Design review of a minibinder against a SpaA-like prealbumin fold protein

The starting design was an 86-residue, three-helix minibinder, modelled with its second helix lying across the strands and loops of a SpaA-like prealbumin fold domain-containing protein from Eubacteriales. All structures and effects on binding described here were computed, not measured.

Target sequence: MKIKIDDNLSAKESFIEDEDILNNDFDIDNKDNEAAGTIEVIVKLGNYNGANLKGAKVNLYLLQGISPKLKQSKLTDDDGKVVFDNLDNGCYRVISIVDRKYFEKPIYHTWNEFTVDDENKSTKIIVINRLKTVKK

Starting design: QSAAELREELEEQLRQYKEYLPDMEKYLEKLKESDSDDSEEERENAASNIMMMKNFIEAMEKMIKAADGGGENAEEAYKAILSYFQ

This is the structural model for those sequences.
């Protein structure tokens, strides 16, 4: 028995008109496949002009409220590169993950944060990882 | 400082980095003995650090070999390599 649905039909027949509006959603679906934001990360060994560093772990955080949220984690490829794509609008932070027992704190040239918005869809971030100097 | 002294300093650094690798590999093996989801990130981090160390050692070896072929320019080449570690 469908009395609940039928008794609320004035709202549900608004649903029929609203359902026709919802059936136009495939135009919105075409927009969902559009590349939104992209952050490319290049990791260098030693200094800005150093070789590209393969196997470096890079974390992408979405900055929201008090606590950043880890969104993605990737290793740099043979070209020392990580690409984070299909990013929603928002403020992001990139962190290169190193073991401080062996490596110095990463250096970012110049910033490790980027805001994806309608006017700024892509960026490149350079990270420099250095080994700690071995004491004689 | 002579080219020979600079090269010796580079080889000492390289030797020390290579000596880290067994400890790093041993740590990763211990982490692999724990197959919990809580330790997966630590395993990935350890593997990444090993890959980075190996890449750094390889790059340093290639730069030293190239500098060895530099003749009278070897001293400046060795200094450039040391700048990555000083």
């Amino acid at each position: 028995m469908k009395i609940k649905i039928d008794d609320n039909l004035s709202a549900k027949e608004s649903f029929i008109e609203d359902e026709d509006i919802l059936n136009n959603d495939f135009d919105i679906d075409n927009k969902d496949n559009e590349a939104a934001g992209t952050i490319e990360v290049i990791v260098k060994l030693g200094n800005y002009n150093g070789a590209n560093l393969k196997g470096a772990k890079v974390n992408l955080y979405l900055l929201q409220g008090i606590s950043p949220k880890l969104k993605q984690s990737k290793l740099t490829d043979d070209d020392g590169k990580v690409v984070f794509d299909n990013l929603d609008n928002g403020c992001y932070r990139v962190i290169s993950i190193v073991d401080r027992k062996y490596f110095e704190k990463p250096i970012y040239h110049t910033w490790n944060e980027f805001t994806v918005d309608d006017e700024n869809k892509s960026t490149k971030i350079i990270v420099i990882n250095r080994l700690k100097t071995v004491k004689k | 400082q002579s080219a020979a002294e600079l090269r010796e300093e580079l080889e000492e650094q390289l030797r020390q980095y290579k000596e880290y690798l067994p400890d790093m590999e041993k740590y990763l093996e211990k982490l692999k003995e724990s197959d919990s989801d809580d330790s997966e990130e630590e395993r990935e981090n350890a593997a990444s650090n090993i890959m980075m160390m190996k890449n750094f050692i390889e790059a340093m070896e290639k730069m030293i070999k190239a500098a060895d072929g530099g003749g009278e320019n070897a001293e400046e080449a060795y200094k450039a390599i040391l700048s990555y570690f000083q």

Along binder helix 2, Glu44 and Asn45 engaged target Lys57, while Ser48 and Asn49 hydrogen-bonded to the target backbone. Binder Met52, Met53 and Phe56 covered a hydrophobic surface that included target Leu45, Leu53, Tyr102, Phe103 and Leu131. Helix 1 ran beside target Tyr102 and residues 131 to 134, and binder Tyr84 in helix 3 rested against the target loop following Leu45.

The first variant, p.Asn45Asp + p.Tyr84Ile, was predicted to bind about as tightly as the start. Binder Asp45 turned a hydrogen bond with target Lys57 into a salt bridge, while the smaller Ile84 kept only target Gly46 of the tyrosine's partners. A gain and a loss may have cancelled, and the start remained the best design so far.

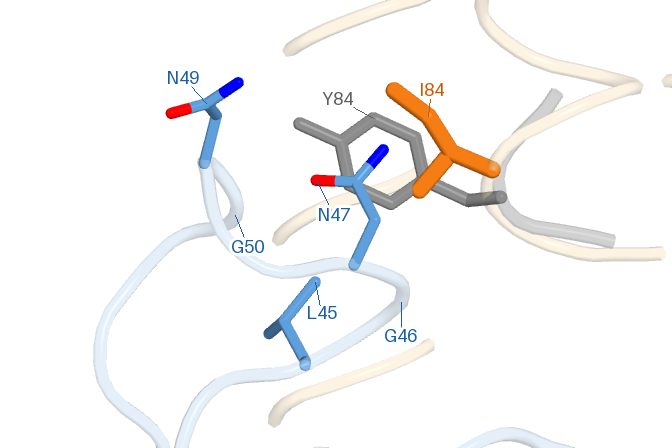
The p.Tyr84Ile site beside target Leu45, Gly46, Asn47 and Gly50, with the old side chain gray, the new one orange and target residues blue. The close-ups each come from a single predicted structure, whose polar contacts are dashed; some don't hold up in repeat predictions, and the text doesn't count them.

With p.Met52Phe + p.Phe56Ile, predicted binding again hardly moved. In helix 2, the new ring at 52 extended to target Gly55 and Asn129, while Ile56 exchanged target Leu45, Arg130 and Leu131 for Leu53 and Phe103. This patch seemed to tolerate a redistribution of hydrophobic bulk, but the pair was not kept.

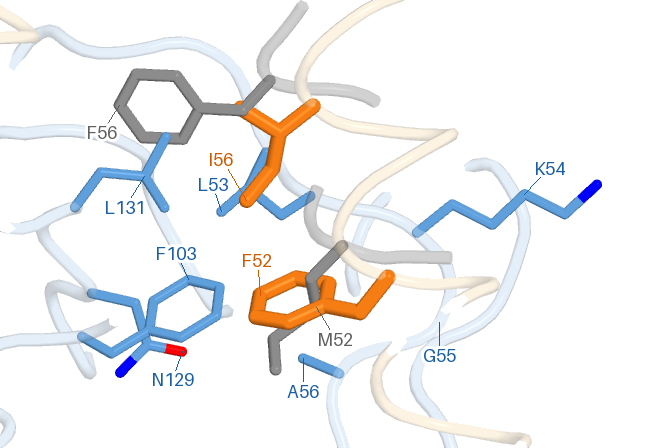
The p.Met52Phe + p.Phe56Ile sites with target Leu53, Phe103, Asn129 and Leu131.

The mutation p.Phe85Trp made no clear difference to predicted binding and was dropped. Near the end of binder helix 3, the tryptophan leaned on target Leu45, but the position's backbone hydrogen bond to target Thr133 disappeared.

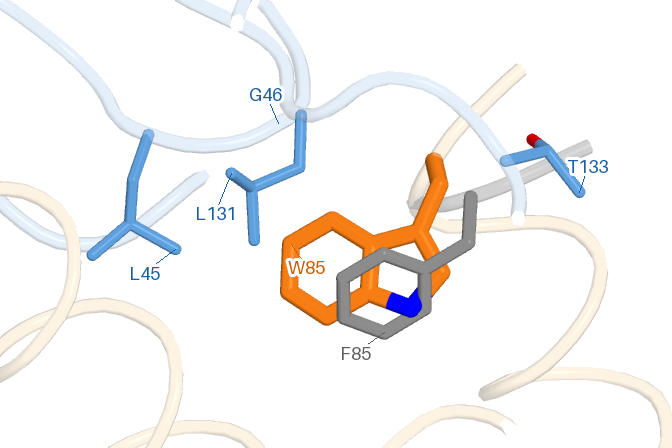
The p.Phe85Trp site with target Leu45 and Thr133.

The pair p.Asn49Glu + p.Tyr84Leu was predicted to bind more weakly. Binder Glu49 kept the asparagine's contacts with target Asp99 and Phe103, but put a negative charge beside that aspartate. Leu84 touched only target Gly46. Charge repulsion or reduced loop coverage could each have contributed.

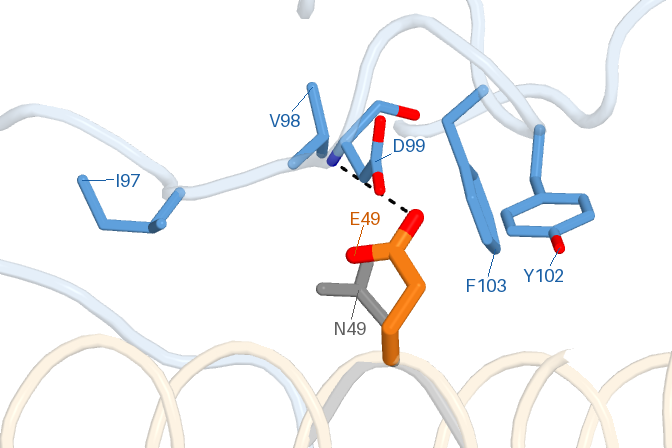
The p.Asn49Glu site with target Asp99, Tyr102 and Phe103.

For p.Gln16Leu + p.Ser48Lys, the prediction was much weaker binding, and no reliable complex emerged. Binder Gln16 had lain against target Val134, and Ser48 had bonded to the backbone of target Gly55 and Lys57. A long, positive side chain plausibly fitted poorly so close to that strand, though neither mutation was isolated.

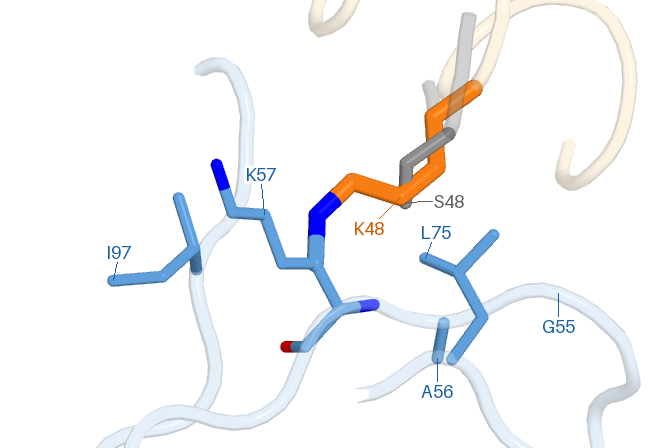
The p.Ser48Lys site with target Gly55, Ala56 and Lys57.

The variant p.Gln13Tyr + p.Ser48Phe was predicted to bind far more weakly. Binder Tyr13 still touched target Val134 but lost the glutamine's hydrogen bond to its backbone. Phe48 met target Lys57 without the serine's bonds, the binder shifted, and its Glu44 and Asn45 lost their polar links to that lysine. The ring may have pushed helix 2 out of place.

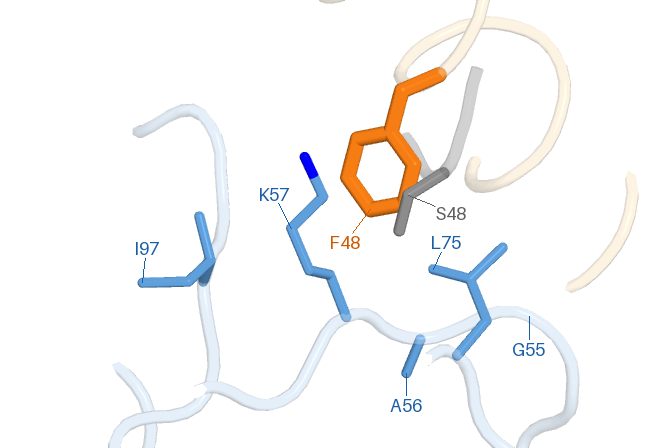
The p.Ser48Phe site with target Gly55, Lys57 and Leu75.

Predicted binding was essentially unchanged by p.Glu9Ser + p.Glu44Ser, which was set aside. Binder position 9 had no lasting target contact with either side chain. Ser44 replaced the salt bridge to target Lys57 with a hydrogen bond, suggesting that a neutral polar partner could suffice there.

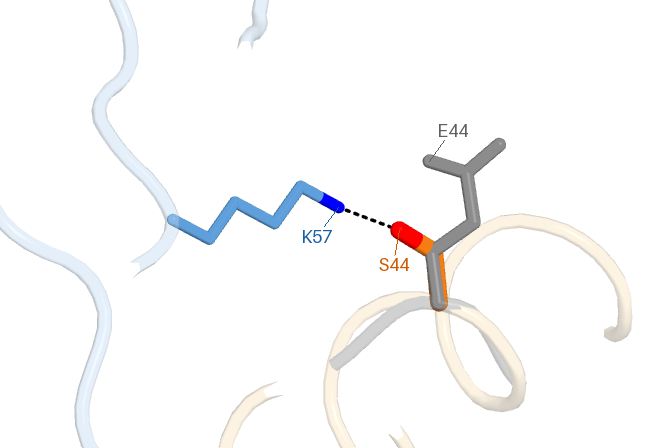
The p.Glu44Ser site with target Lys57.

With p.Tyr17Trp, the binder was predicted to bind more tightly, and this became the best design so far. Like the tyrosine, Trp17 in helix 1 lay against target Leu131 and hydrogen-bonded to the backbone of target Lys132. The larger indole may have covered the leucine better while still offering a hydrogen-bond donor. Elsewhere, binder Asn55 reached target Leu53, and binder Tyr84 gained bonds to the target backbone.

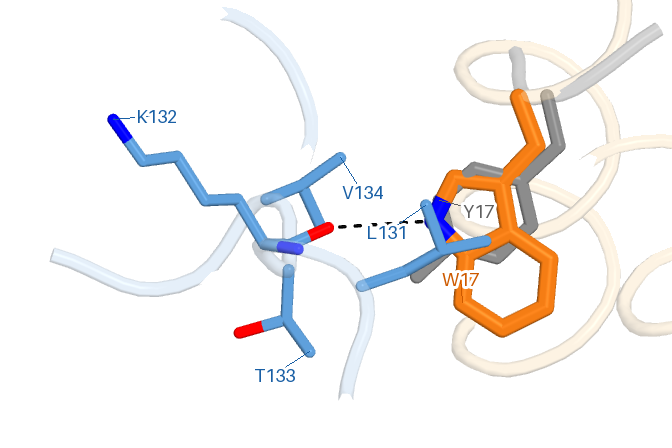
The p.Tyr17Trp site with target Leu131, Lys132 and Thr133.

Made on that new background, p.Trp17Glu + p.Ser48Thr was predicted to bind much more weakly, with no dependable binding position. Glutamate removed the binder's aromatic cover over target Leu131. Threonine retained a hydroxyl but added a methyl group where binder Ser48 had approached the target strand. Either could have been responsible.

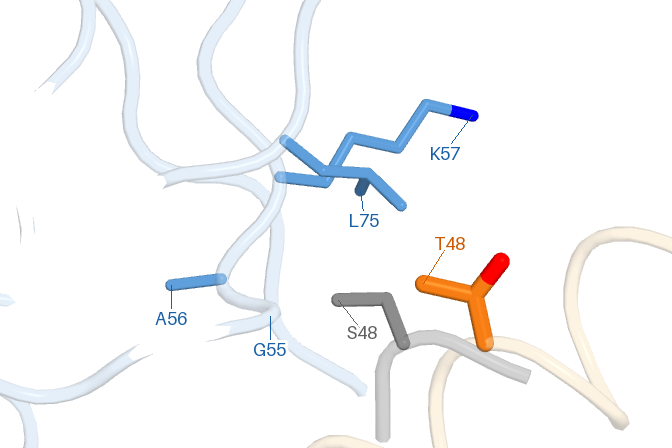
The p.Ser48Thr site with target Gly55, Ala56 and Lys57.

The combination p.Gln13Tyr + p.Met52Leu weakened predicted binding. Binder Tyr13 kept target Thr133 but let go of Val134, while Leu52 retained the methionine's partners, target Leu53, Ala56 and Phe103. Nearby, binder Ser48 lost its bonds to the target backbone, so the branched leucine may have disturbed the seating of helix 2, although the tyrosine could also have been the cause.

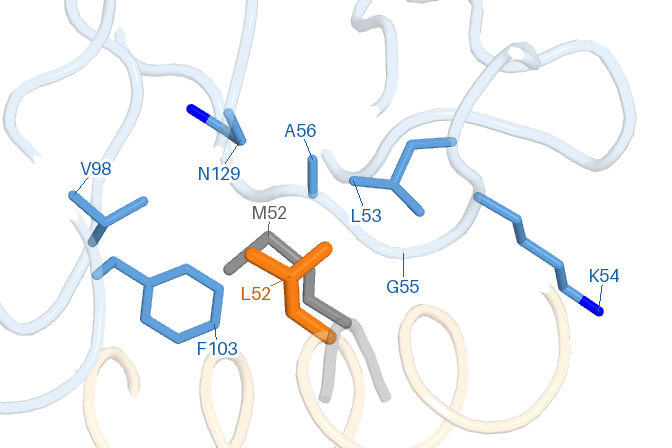
The p.Met52Leu site with target Leu53, Ala56 and Phe103.

For p.Asn49Leu + p.Tyr84Leu, predicted binding fell sharply. Binder Leu49 touched target Asp99, Tyr102 and Phe103 but could not hydrogen-bond to the Asp99 backbone. Leu84 stayed on the target loop without the tyrosine's bonds to the backbone of target Leu45 and Ala51. Nonpolar contact apparently did not make up for the polar links lost across these sites.

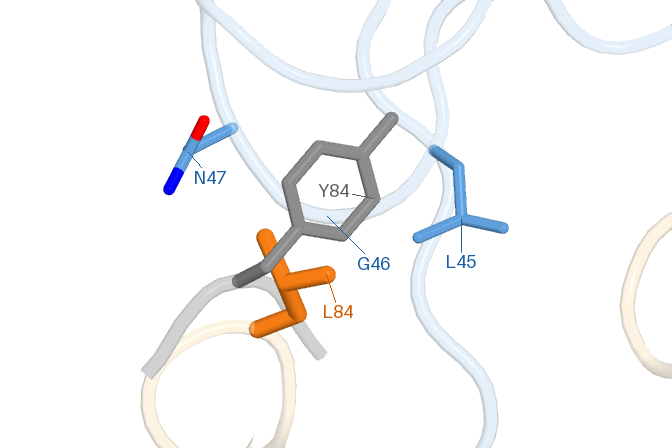
The p.Tyr84Leu site with target Leu45, Gly46 and Asn47, the old binder laid onto the new pose.

On its own, p.Ser48Ala was predicted to bind more weakly. The binder's alanine only grazed target Gly55, Lys57 and Leu75, and the serine's hydrogen bonds were gone. Since alanine adds no bulk, this suggested that the hydroxyl itself mattered, beyond the residue being small.

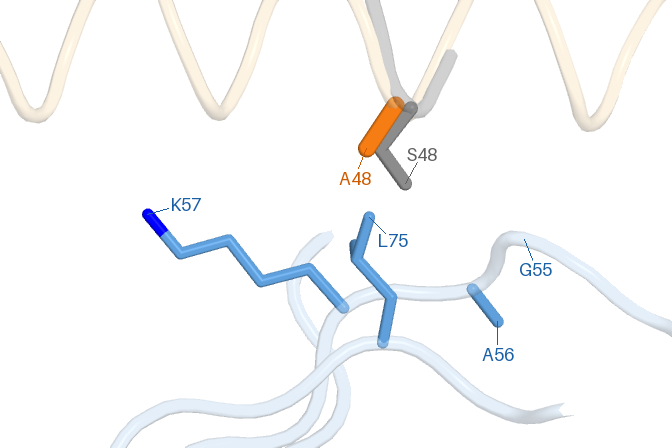
The p.Ser48Ala site with target Gly55, Lys57 and Leu75.

The variant p.Glu9Gln + p.Ser48Arg was predicted to bind far more weakly. Binder position 9 gave up only a faint contact with target Lys135. Arg48 lost the serine's bonds and brought a positive charge close to target Lys57, whose salt bridge with binder Glu44 broke. The arginine was therefore the likelier cause.

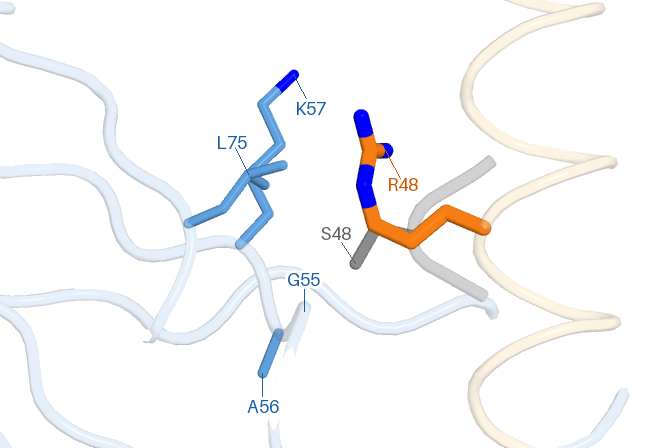
The p.Ser48Arg site with target Gly55, Lys57 and Leu75.

Introducing p.Glu12Lys + p.Asn45Phe left predicted binding about level, and neither was retained. Binder position 12 merely brushed target Val134 with either charge. Phe45 traded a hydrogen bond to target Lys57 for contact with target Ile97, Val98 and Asp99, while binder Glu41 formed a salt bridge to the lysine, perhaps compensating.

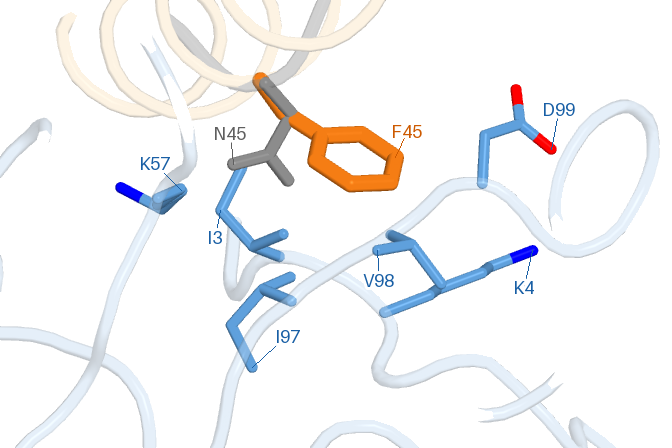
The p.Asn45Phe site with target Lys57, Ile97, Val98 and Asp99, the old binder laid onto the new pose.

With p.Glu12Gln + p.Asn49Tyr, binding was predicted to be much weaker, and the binder could not be placed with confidence. Its Glu12 had been marginal to the interface, whereas Asn49 had nestled against target Asp99 and Phe103. The tyrosine was probably too large to reproduce that fit and its backbone hydrogen bond.

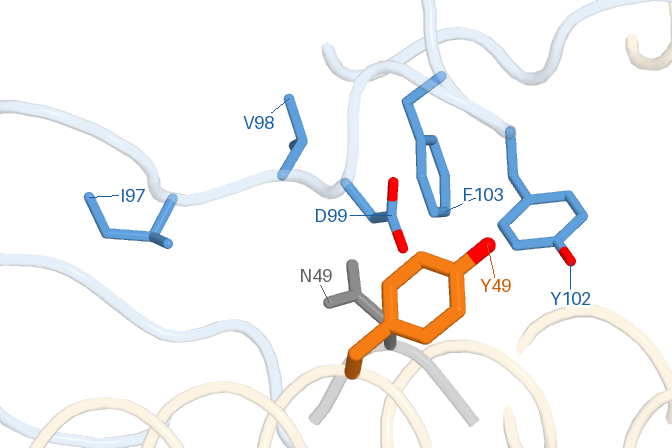
The p.Asn49Tyr site with target Asp99, Tyr102 and Phe103.

The pair p.Tyr20Asn + p.Met53Glu was predicted to bind more tightly and became the best design so far. Binder Asn20 still touched target Tyr102, while Glu53 kept target Leu131 but lost Tyr102. Elsewhere, binder Asn55 bonded to the backbone of target Lys54, and binder Phe56 reached target Gly46. These contacts did not clearly explain the gain, and neither mutation could be credited alone.

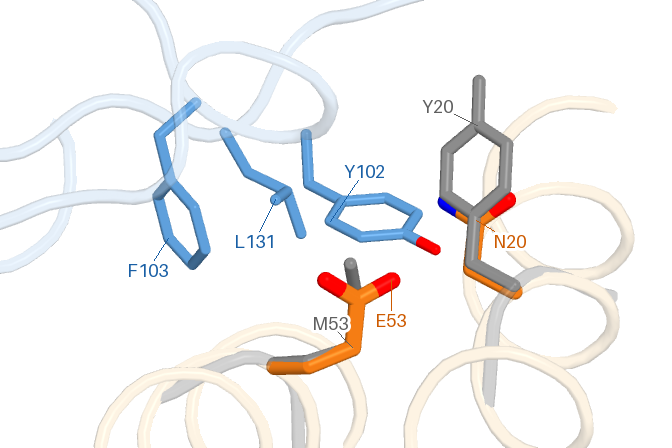
The p.Tyr20Asn + p.Met53Glu sites with target Tyr102, Phe103 and Leu131.

Against that design, p.Asn55Gln + p.Tyr84Ile was predicted to bind similarly and was not adopted. Binder Gln55 preserved the contact with target Leu53 and the bond to the backbone of target Lys54, and also lay against that lysine. Ile84 lost the tyrosine's hydrogen bonds and only skimmed the target loop, suggesting that those bonds were dispensable in this setting.

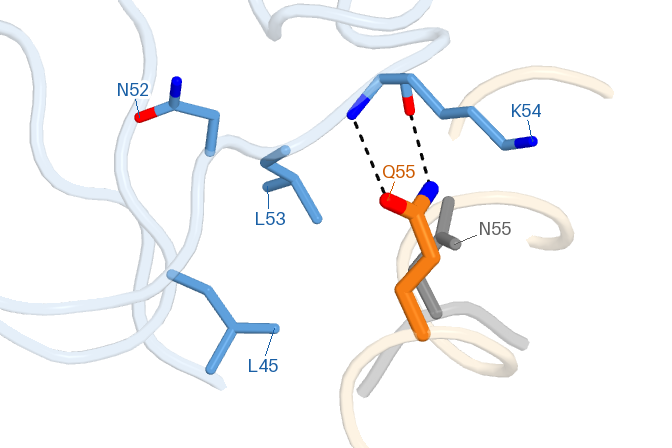
The p.Asn55Gln site with target Leu53 and Lys54.

The best design overall carried p.Tyr17Trp + p.Tyr20Asn + p.Met53Glu. It had a confidently modelled interface and was predicted to bind more tightly than the start.

Final design: QSAAELREELEEQLRQWKENLPDMEKYLEKLKESDSDDSEEERENAASNIMMEKNFIEAMEKMIKAADGGGENAEEAYKAILSYFQ

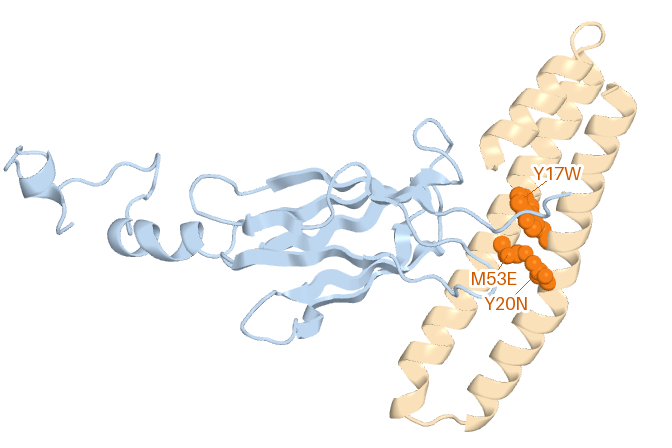
The whole final complex, with the target pale blue, the binder pale orange and side chains differing from the start as orange spheres.

The predictions favored a binder that met this target's exposed backbone with compact polar side chains: Ser48 against target Gly55 and Lys57, and Asn49 against target Asp99. Every variant that replaced either was predicted to bind more weakly, though only p.Ser48Ala was tried alone. Bulk or positive charge at binder position 48, and acidic or large hydrophobic residues at 49, looked best avoided, as did tyrosine in place of binder Gln13.

Around those anchors, the predictions favored tryptophan at binder position 17 over target Leu131, hydrophobic residues at 52 and 56 over target Leu53 and Phe103, and Asn20 together with Glu53 near target Tyr102 and Leu131. Binder Tyr84 could give way to isoleucine in paired mutations, whereas leucine there appeared only in variants predicted to bind more weakly. Binder positions 9, 12, 44, 45, 55 and 85 accepted substitutions without a predicted gain, and in each of those variants the target's Lys57 could still find a polar partner on the binder.